Interviewer: The target is a GNAT-family acetyltransferase from an unclassified Geomicrobium: MKMTPIHNEDENEVITFLLASTWPFHRSVSSSDEEYRKVFQSFYMNRNNQAFWIENDAEKVGLLVIEDINDDIPFIDMRLAERFRGQGLGKQCLHWATDYIFQLPQKKYRIEGHTKVANIAMRKTFHACGYVKEGYFRDAWENSDGSLEDCLCYAFIRRDWGKDTPTPLPVDELPF

The starting antibody Fv, numbered sequentially along each chain, is: VH: EVQLQQSGPELVQPGASVKISCKTSGYTFTNYSMHWVKQSHGKSLEWIGGIFLLINFISYKQSFKDKATLTVDKSSSTAYMELNSLTSEDSAVYYCATTELDYWGQGTLVTVSA VL: DILLTQSPAILSVSPGERVSFSCRASQSVSNDLHWFQQRINGSPRLLIEYASYLASGIPSRFSGSGSGTDFTLTINSVESEDIADYYCQQDYTFPWTFGSGTKLEIK

The two are predicted to dock like this:
Amino acid sequence: MKMTPIHNEDENEVITFLLASTWPFHRSVSSSDEEYRKVFQSFYMNRNNQAFWIENDAEKVGLLVIEDINDDIPFIDMRLAERFRGQGLGKQCLHWATDYIFQLPQKKYRIEGHTKVANIAMRKTFHACGYVKEGYFRDAWENSDGSLEDCLCYAFIRRDWGKDTPTPLPVDELPF
Amino acid sequence: EVQLQQSGPELVQPGASVKISCKTSGYTFTNYSMHWVKQSHGKSLEWIGGIFLLINFISYKQSFKDKATLTVDKSSSTAYMELNSLTSEDSAVYYCATTELDYWGQGTLVTVSA
Amino acid sequence: DILLTQSPAILSVSPGERVSFSCRASQSVSNDLHWFQQRINGSPRLLIEYASYLASGIPSRFSGSGSGTDFTLTINSVESEDIADYYCQQDYTFPWTFGSGTKLEIK
Repeated sequence: MKMTPIHNEDENEVITFLLASTWPFHRSVSSSDEEYRKVFQSFYMNRNNQAFWIENDAEKVGLLVIEDINDDIPFIDMRLAERFRGQGLGKQCLHWATDYIFQLPQKKYRIEGHTKVANIAMRKTFHACGYVKEGYFRDAWENSDGSLEDCLCYAFIRRDWGKDTPTPLPVDELPF
Repeated sequence: EVQLQQSGPELVQPGASVKISCKTSGYTFTNYSMHWVKQSHGKSLEWIGGIFLLINFISYKQSFKDKATLTVDKSSSTAYMELNSLTSEDSAVYYCATTELDYWGQGTLVTVSA
Repeated sequence: DILLTQSPAILSVSPGERVSFSCRASQSVSNDLHWFQQRINGSPRLLIEYASYLASGIPSRFSGSGSGTDFTLTINSVESEDIADYYCQQDYTFPWTFGSGTKLEIK
């Protein structure tokens, strides 16, 4: 598995990739070329983000974006084309992204990822990579039709990096 | 199990170069950084630099920028440090260590004959 | 470069005594201060990471405290196997730096 940086000249290829699948669990989903061109500039080429092609066996299978890469707490956005889902590629990508972020010259201490409660595959991926479920956010995800869904926050802290077991959350030990 | 195996002791003449190897096993070599540390006899530890493979980044302590060159061979999971223009002040034990210095090699003694 | 000043240079104690090692940074390193043990003819060994967290396999008689500029390593009850040099190290910013070390001797 290889991650290849996305540059501005990749715009048409990225849009073609986005139009070729459905994305039930992601923000900024559209069926129009024009709207995806806006997303490409505002999200994939955003100066505070770093975007990559996810490549497997010389094939572009997905997109990885590290959001807020210049800030203290980066976020991970990851998507795989429909035919490549459910094959363990998400776990490999998330491991790579975690290792990449913690090796940046500007030291990071925490990584976050948000996903819909209904996104079982992504929740399993976070769990398998040692990310800890730290938050449940009611009505936190607005779909394109205006409906609201619950969202989960998973996080990985630097102190757990290279360790077998995540640091436990003491939430049950707090009175409120 | 993470293991770092360094090349054996070097006895060299002033002005020569030496290349120290650090062969790794038990982890995915290309996903992590490798660091080199100098320890002169009776003195403290001194960080020389680190090579961060995943981000294509190398950092050196300023005093070593013209002395040391860090490289890797990804196919053999081996890191290298080359020391050039050796003087008696370069006589030391040199260690390789993994990301955040949590695993260390056994050390390589370099003796520059004066 | 961040200077780490360790004191004292030598600690000489009897078995079972409590001993403390000091490390002072020339500027804040947040919690990015780590402690290493080096026995005679051995490689450095990570003891404490992030000022206060015991590394894997390290006995509970070791502990660390502090943040910012002032850090302490403590051995609650010294054992003969603790004869070693002890170093603090910061990786808050490049270049990474080590303290000058404190030698622990057992009477």

Designer: Every structure and change in binding here is predicted, not measured.

Interviewer: Compare heavy-chain I55T with the starting design: which is predicted to bind more tightly?

Designer: The mutant, which becomes the incumbent. In CDR-H2, Ile55 lies against target Tyr100, Leu104 and Pro105. Threonine gives up Pro105, but its hydroxyl hydrogen-bonds to the backbone of target Gln103, which may explain the gain. CDR-H1 also rearranges its bonds, with Asn31 replacing Tyr32 at target Asp99.

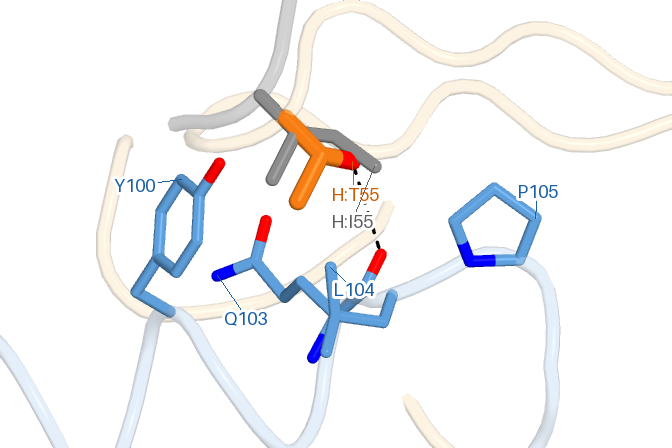
Heavy-chain I55T, old side chain gray and new orange, with target Tyr100, Gln103, Leu104 and Pro105 in blue. These views use one predicted model apiece and draw its polar contacts as dashes; the text goes by what most predictions agree on, which may be fewer bonds.

Interviewer: True or false: heavy-chain E100Q + light-chain D32E weakens predicted binding.

Designer: True, greatly. Neutral glutamine loses the salt bridge from CDR-H3 to target Arg158. In CDR-L1, the longer glutamate still pairs with target Lys107 but loses the hydrogen bond and packing with Tyr109. Either loss could be responsible.

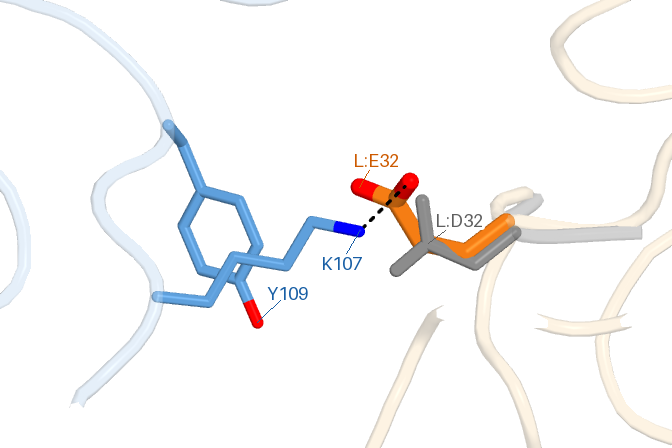
Light-chain D32E beside target Lys107 and Tyr109.

Interviewer: Relative to the incumbent, is heavy-chain L54Q + light-chain D91F predicted to be tighter or looser?

Designer: Much looser, with no reliable placement on the target. Leu54 normally nestles against target Trp96, Asp99, Tyr100 and Gln103, a partly aromatic patch that probably suits glutamine less. Phenylalanine cannot reproduce Asp91's salt bridge from CDR-L3 to target Lys107.

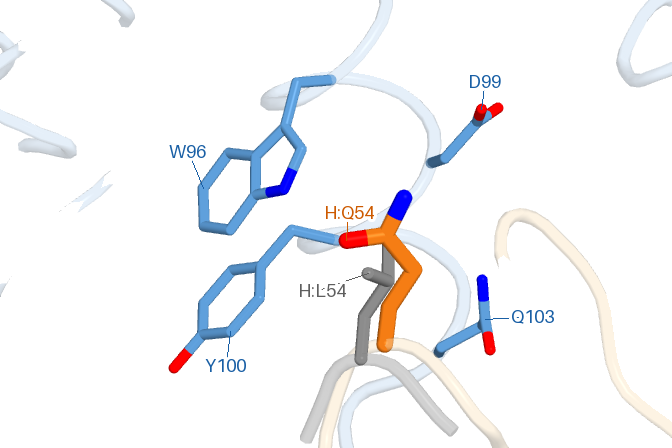
Heavy-chain L54Q with target Trp96, Asp99, Tyr100 and Gln103.

Interviewer: What does heavy-chain N31S + L53I do?

Designer: It strengthens predicted binding greatly, giving a new incumbent. Ser31 keeps asparagine's hydrogen bond to target Asp99, with less packing there. Both positions still bond to target Gln103 through their backbones. These similar contacts don't explain the gain or show which swap earns it.

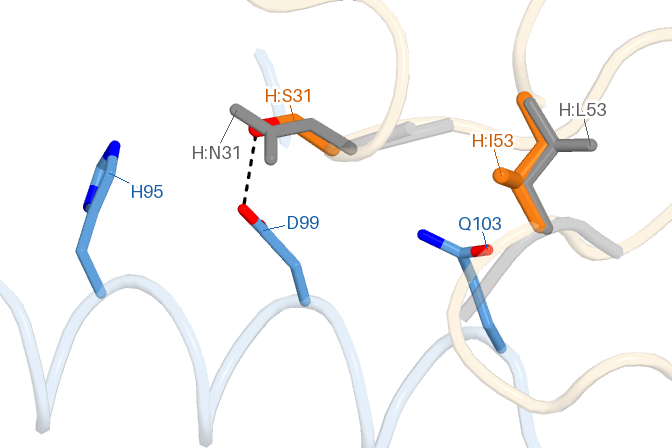
Heavy-chain N31S + L53I near target His95, Asp99 and Gln103.

Interviewer: Between heavy-chain S31I + L54P and the incumbent, which does the model favor?

Designer: The incumbent, by far; the mutant has no convincing bound arrangement. Isoleucine lacks Ser31's hydroxyl for target Asp99. Proline removes the leucine side chain and the backbone NH, which could disrupt both packing and the bond to target Gln103.

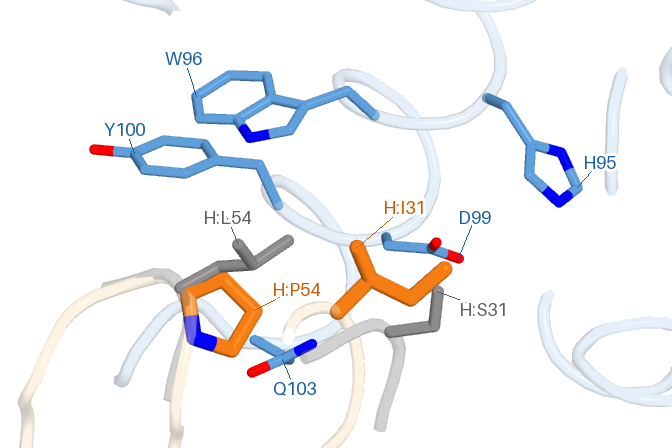
Heavy-chain S31I + L54P laid onto the incumbent's pose, with target His95, Trp96, Asp99, Tyr100 and Gln103.

Interviewer: True or false: heavy-chain S33D + light-chain Y50L should weaken binding.

Designer: True, the predicted drop is large and the docking uncertain. Ser33 only grazes target Gln103, and aspartate brings a charge there. In CDR-L2, leucine replaces the ring resting against target Arg159, and aromatic faces generally suit arginine well.

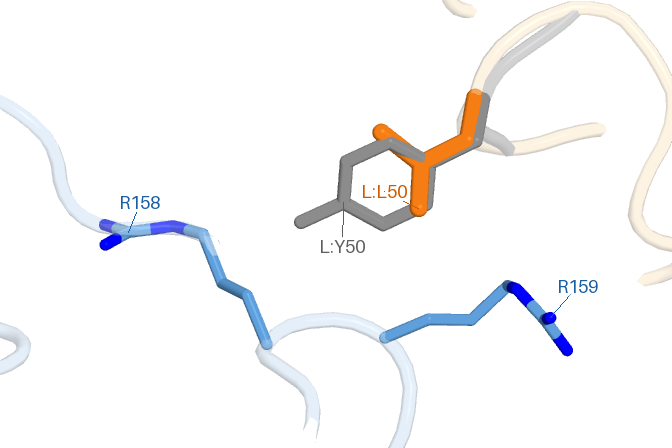
Light-chain Y50L laid onto the incumbent's pose, beside target Arg158 and Arg159.

Interviewer: Is heavy-chain S31N + F57H expected to bind more tightly or more loosely than the incumbent?

Designer: Far more loosely. Asn31 keeps the bonds to target Asp99 and Gln103, and His57 meets target Pro105 as phenylalanine does, so the contacts offer little explanation. Restoring asparagine may undo the earlier gain, or the more polar ring may suit proline less.

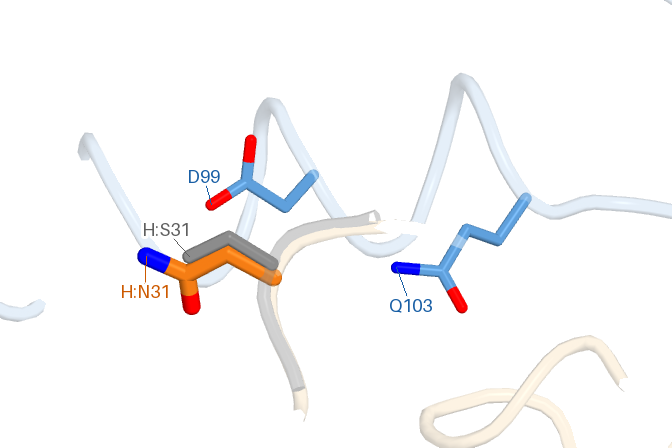
Heavy-chain S31N beside target Asp99 and Gln103.

Interviewer: What does heavy-chain T55K do?

Designer: It sharply weakens predicted binding. Lysine touches target Tyr100, Leu104 and Pro105, as the original isoleucine does, but loses threonine's bond to the Gln103 backbone. A long, charged side chain probably fits this largely nonpolar spot poorly.

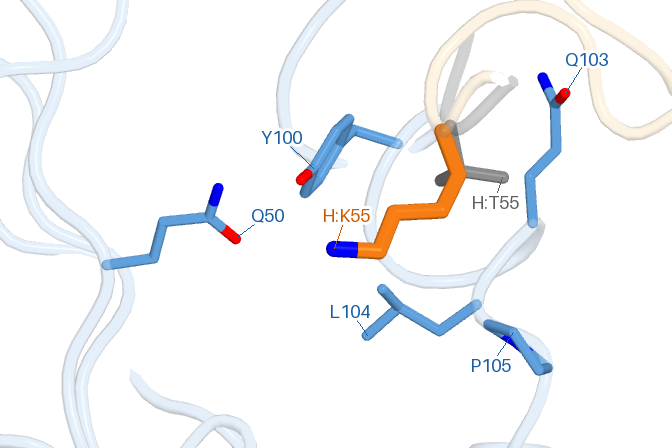
Heavy-chain T55K among target Gln50, Tyr100, Gln103, Leu104 and Pro105.

Interviewer: Compare heavy-chain S33P + D102R with the incumbent: which should bind more tightly?

Designer: The mutant, which takes over as incumbent. Pro33 settles against target Gln103 and Trp161, where serine makes scant contact. In CDR-H3, Asp102 has no lasting partner, whereas arginine hydrogen-bonds to the target's Trp161 backbone and lies along Lys163. These additions apparently outweigh having like charges close together.

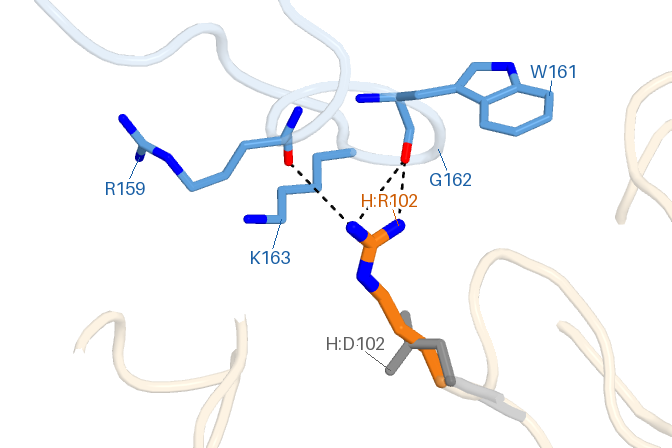
Heavy-chain D102R with target Arg159, Trp161, Gly162 and Lys163.

Interviewer: True or false: heavy-chain Y32Q makes a weaker binder.

Designer: False; predicted binding barely shifts, and the incumbent stays. Glutamine keeps tyrosine's contact with target Trp161 but not Gly162, and neighboring Ser31 loses its bond to target Asp99. Neither that bond nor the ring seems essential here.

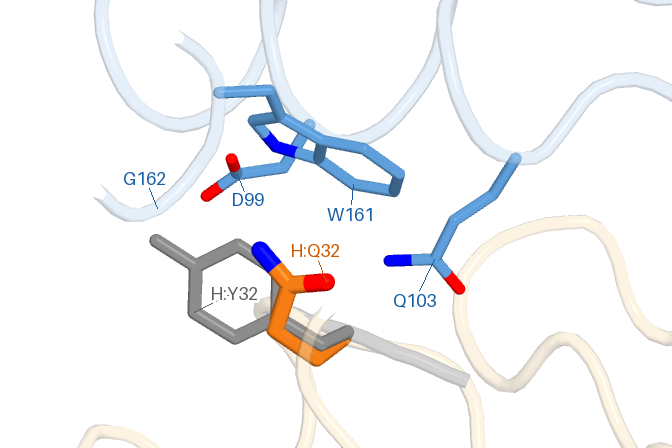
Heavy-chain Y32Q with target Asp99, Gln103, Trp161 and Gly162.

Interviewer: Relative to the incumbent, is heavy-chain S31N + I53E tighter or looser?

Designer: Much looser, as modelled. Both positions keep their backbone bonds to target Gln103, but heavy-chain Thr30 loses its own, and position 31 lets go of target Asp99. New contacts with target His95, Arg158 and Gly162 don't compensate. Asparagine again accompanies a drop, though the added charge could also be responsible.

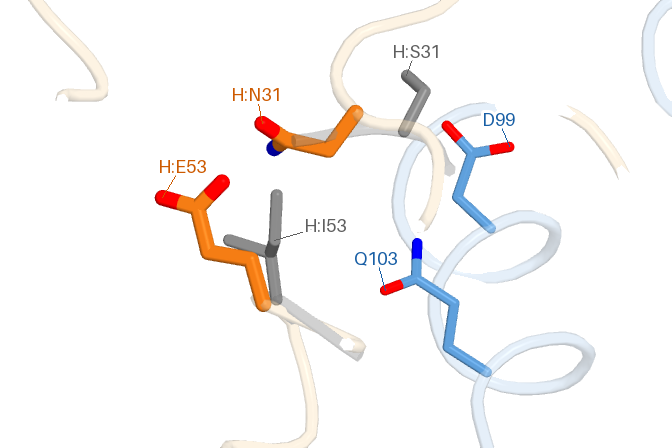
Heavy-chain S31N + I53E near target Asp99 and Gln103.

Interviewer: What does heavy-chain L54E + light-chain Y50A do?

Designer: It weakens predicted binding greatly, leaving no trustworthy complex. Glutamate would put a negative charge beside target Asp99, in leucine's niche, while alanine removes the ring against target Arg159.

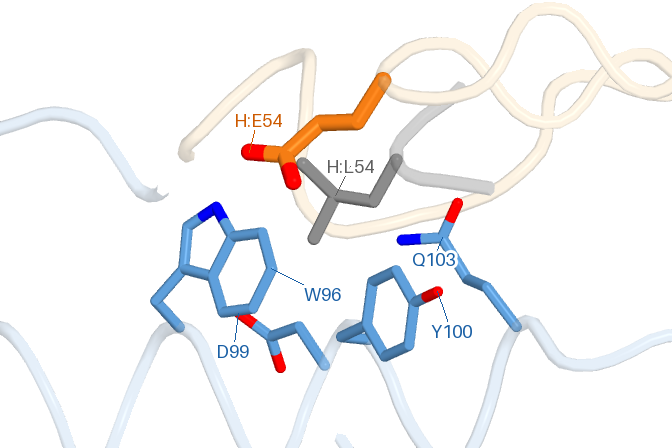
Heavy-chain L54E laid onto the incumbent's pose, with target Trp96, Asp99, Tyr100 and Gln103.

Interviewer: Which is predicted to bind more tightly, heavy-chain F52L + F57Y or the incumbent?

Designer: Neither; they look equivalent, so the incumbent remains. In CDR-H2, Leu52 still covers target Gln103 and Tyr57 still meets Pro105. Comparable nonpolar surface seems sufficient.

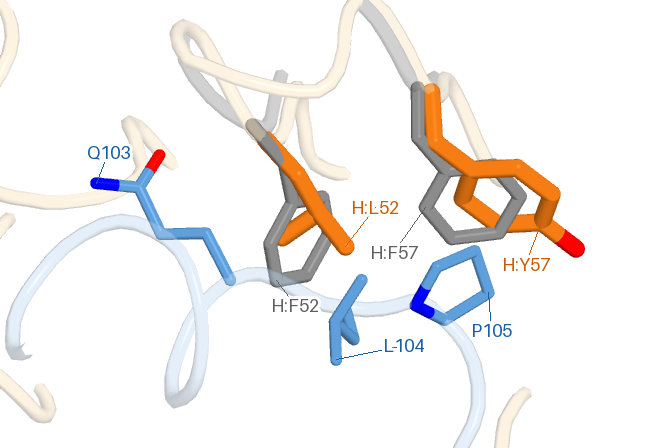
Heavy-chain F52L + F57Y with target Gln103, Leu104 and Pro105.

Interviewer: True or false: light-chain Y50V lowers predicted affinity.

Designer: True, steeply, and the model cannot place the mutant with confidence. Short, branched valine presumably cannot replace the ring against target Arg159. This swap stands alone, so losing Tyr50 may also account for the drops involving leucine and alanine there.

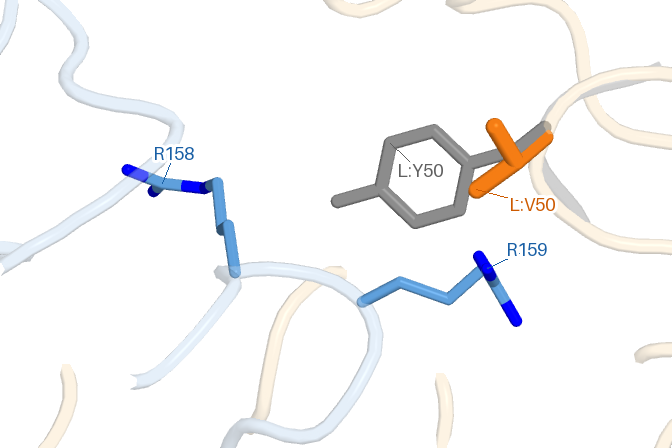
Light-chain Y50V laid onto the incumbent's pose, beside target Arg158 and Arg159.

Interviewer: Is heavy-chain F52Y + light-chain S30G tighter or looser than the incumbent?

Designer: Neither; predicted affinity about matches, and the swaps aren't kept. Tyr52 preserves the contact with target Gln103, while CDR-L1 position 30 has no steady partner as serine or glycine.

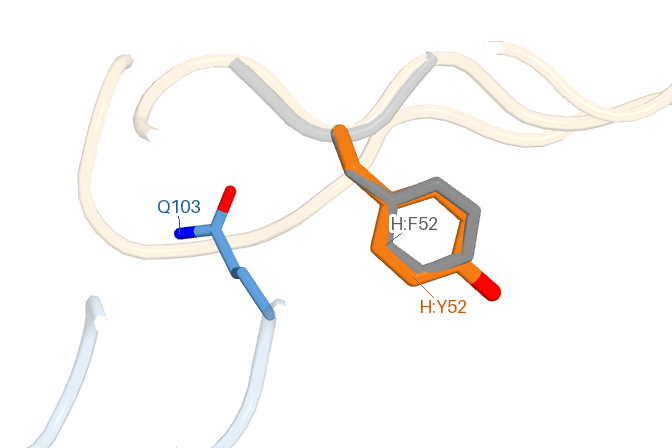
Heavy-chain F52Y beside target Gln103.

Interviewer: Which design comes out best?

Designer: The one carrying heavy-chain N31S + S33P + L53I + I55T + D102R. It has a confidently modelled interface and is predicted to bind far better than the start: VH: EVQLQQSGPELVQPGASVKISCKTSGYTFTSYPMHWVKQSHGKSLEWIGGIFILTNFISYKQSFKDKATLTVDKSSSTAYMELNSLTSEDSAVYYCATTELRYWGQGTLVTVSA VL: DILLTQSPAILSVSPGERVSFSCRASQSVSNDLHWFQQRINGSPRLLIEYASYLASGIPSRFSGSGSGTDFTLTINSVESEDIADYYCQQDYTFPWTFGSGTKLEIK

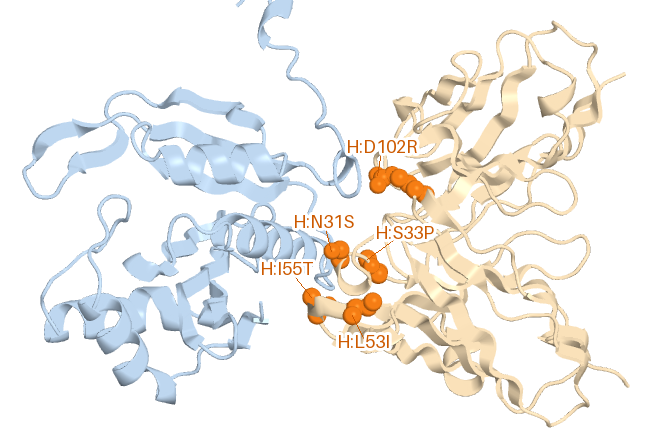
The final complex, target pale blue and binder pale orange, with changed side chains as orange spheres.

Interviewer: What does this target want from a binder?

Designer: Around target Gln103, the predictions favor backbone hydrogen bonds from CDR-H1 and CDR-H2, plus a small hydroxyl side chain at heavy-chain 55. They favor heavy-chain Ser31 with Ile53, Pro33 with Arg102 near target Trp161, and nonpolar Leu54 against target Trp96 and Tyr100.

The target's basic residues appear to want an aromatic ring and acids: light-chain Tyr50 against Arg159, heavy-chain Glu100 at Arg158, and light-chain Asp32 and Asp91 at Lys107. Support for the acids and Leu54 comes only from paired swaps.

Heavy-chain 32 and 52 tolerate the changes tried, as does tyrosine at 57. The predictions argue against lysine at heavy-chain 55, small aliphatic residues at light-chain 50 and, less certainly, acids at heavy-chain 53 or 54 or a return to asparagine at 31.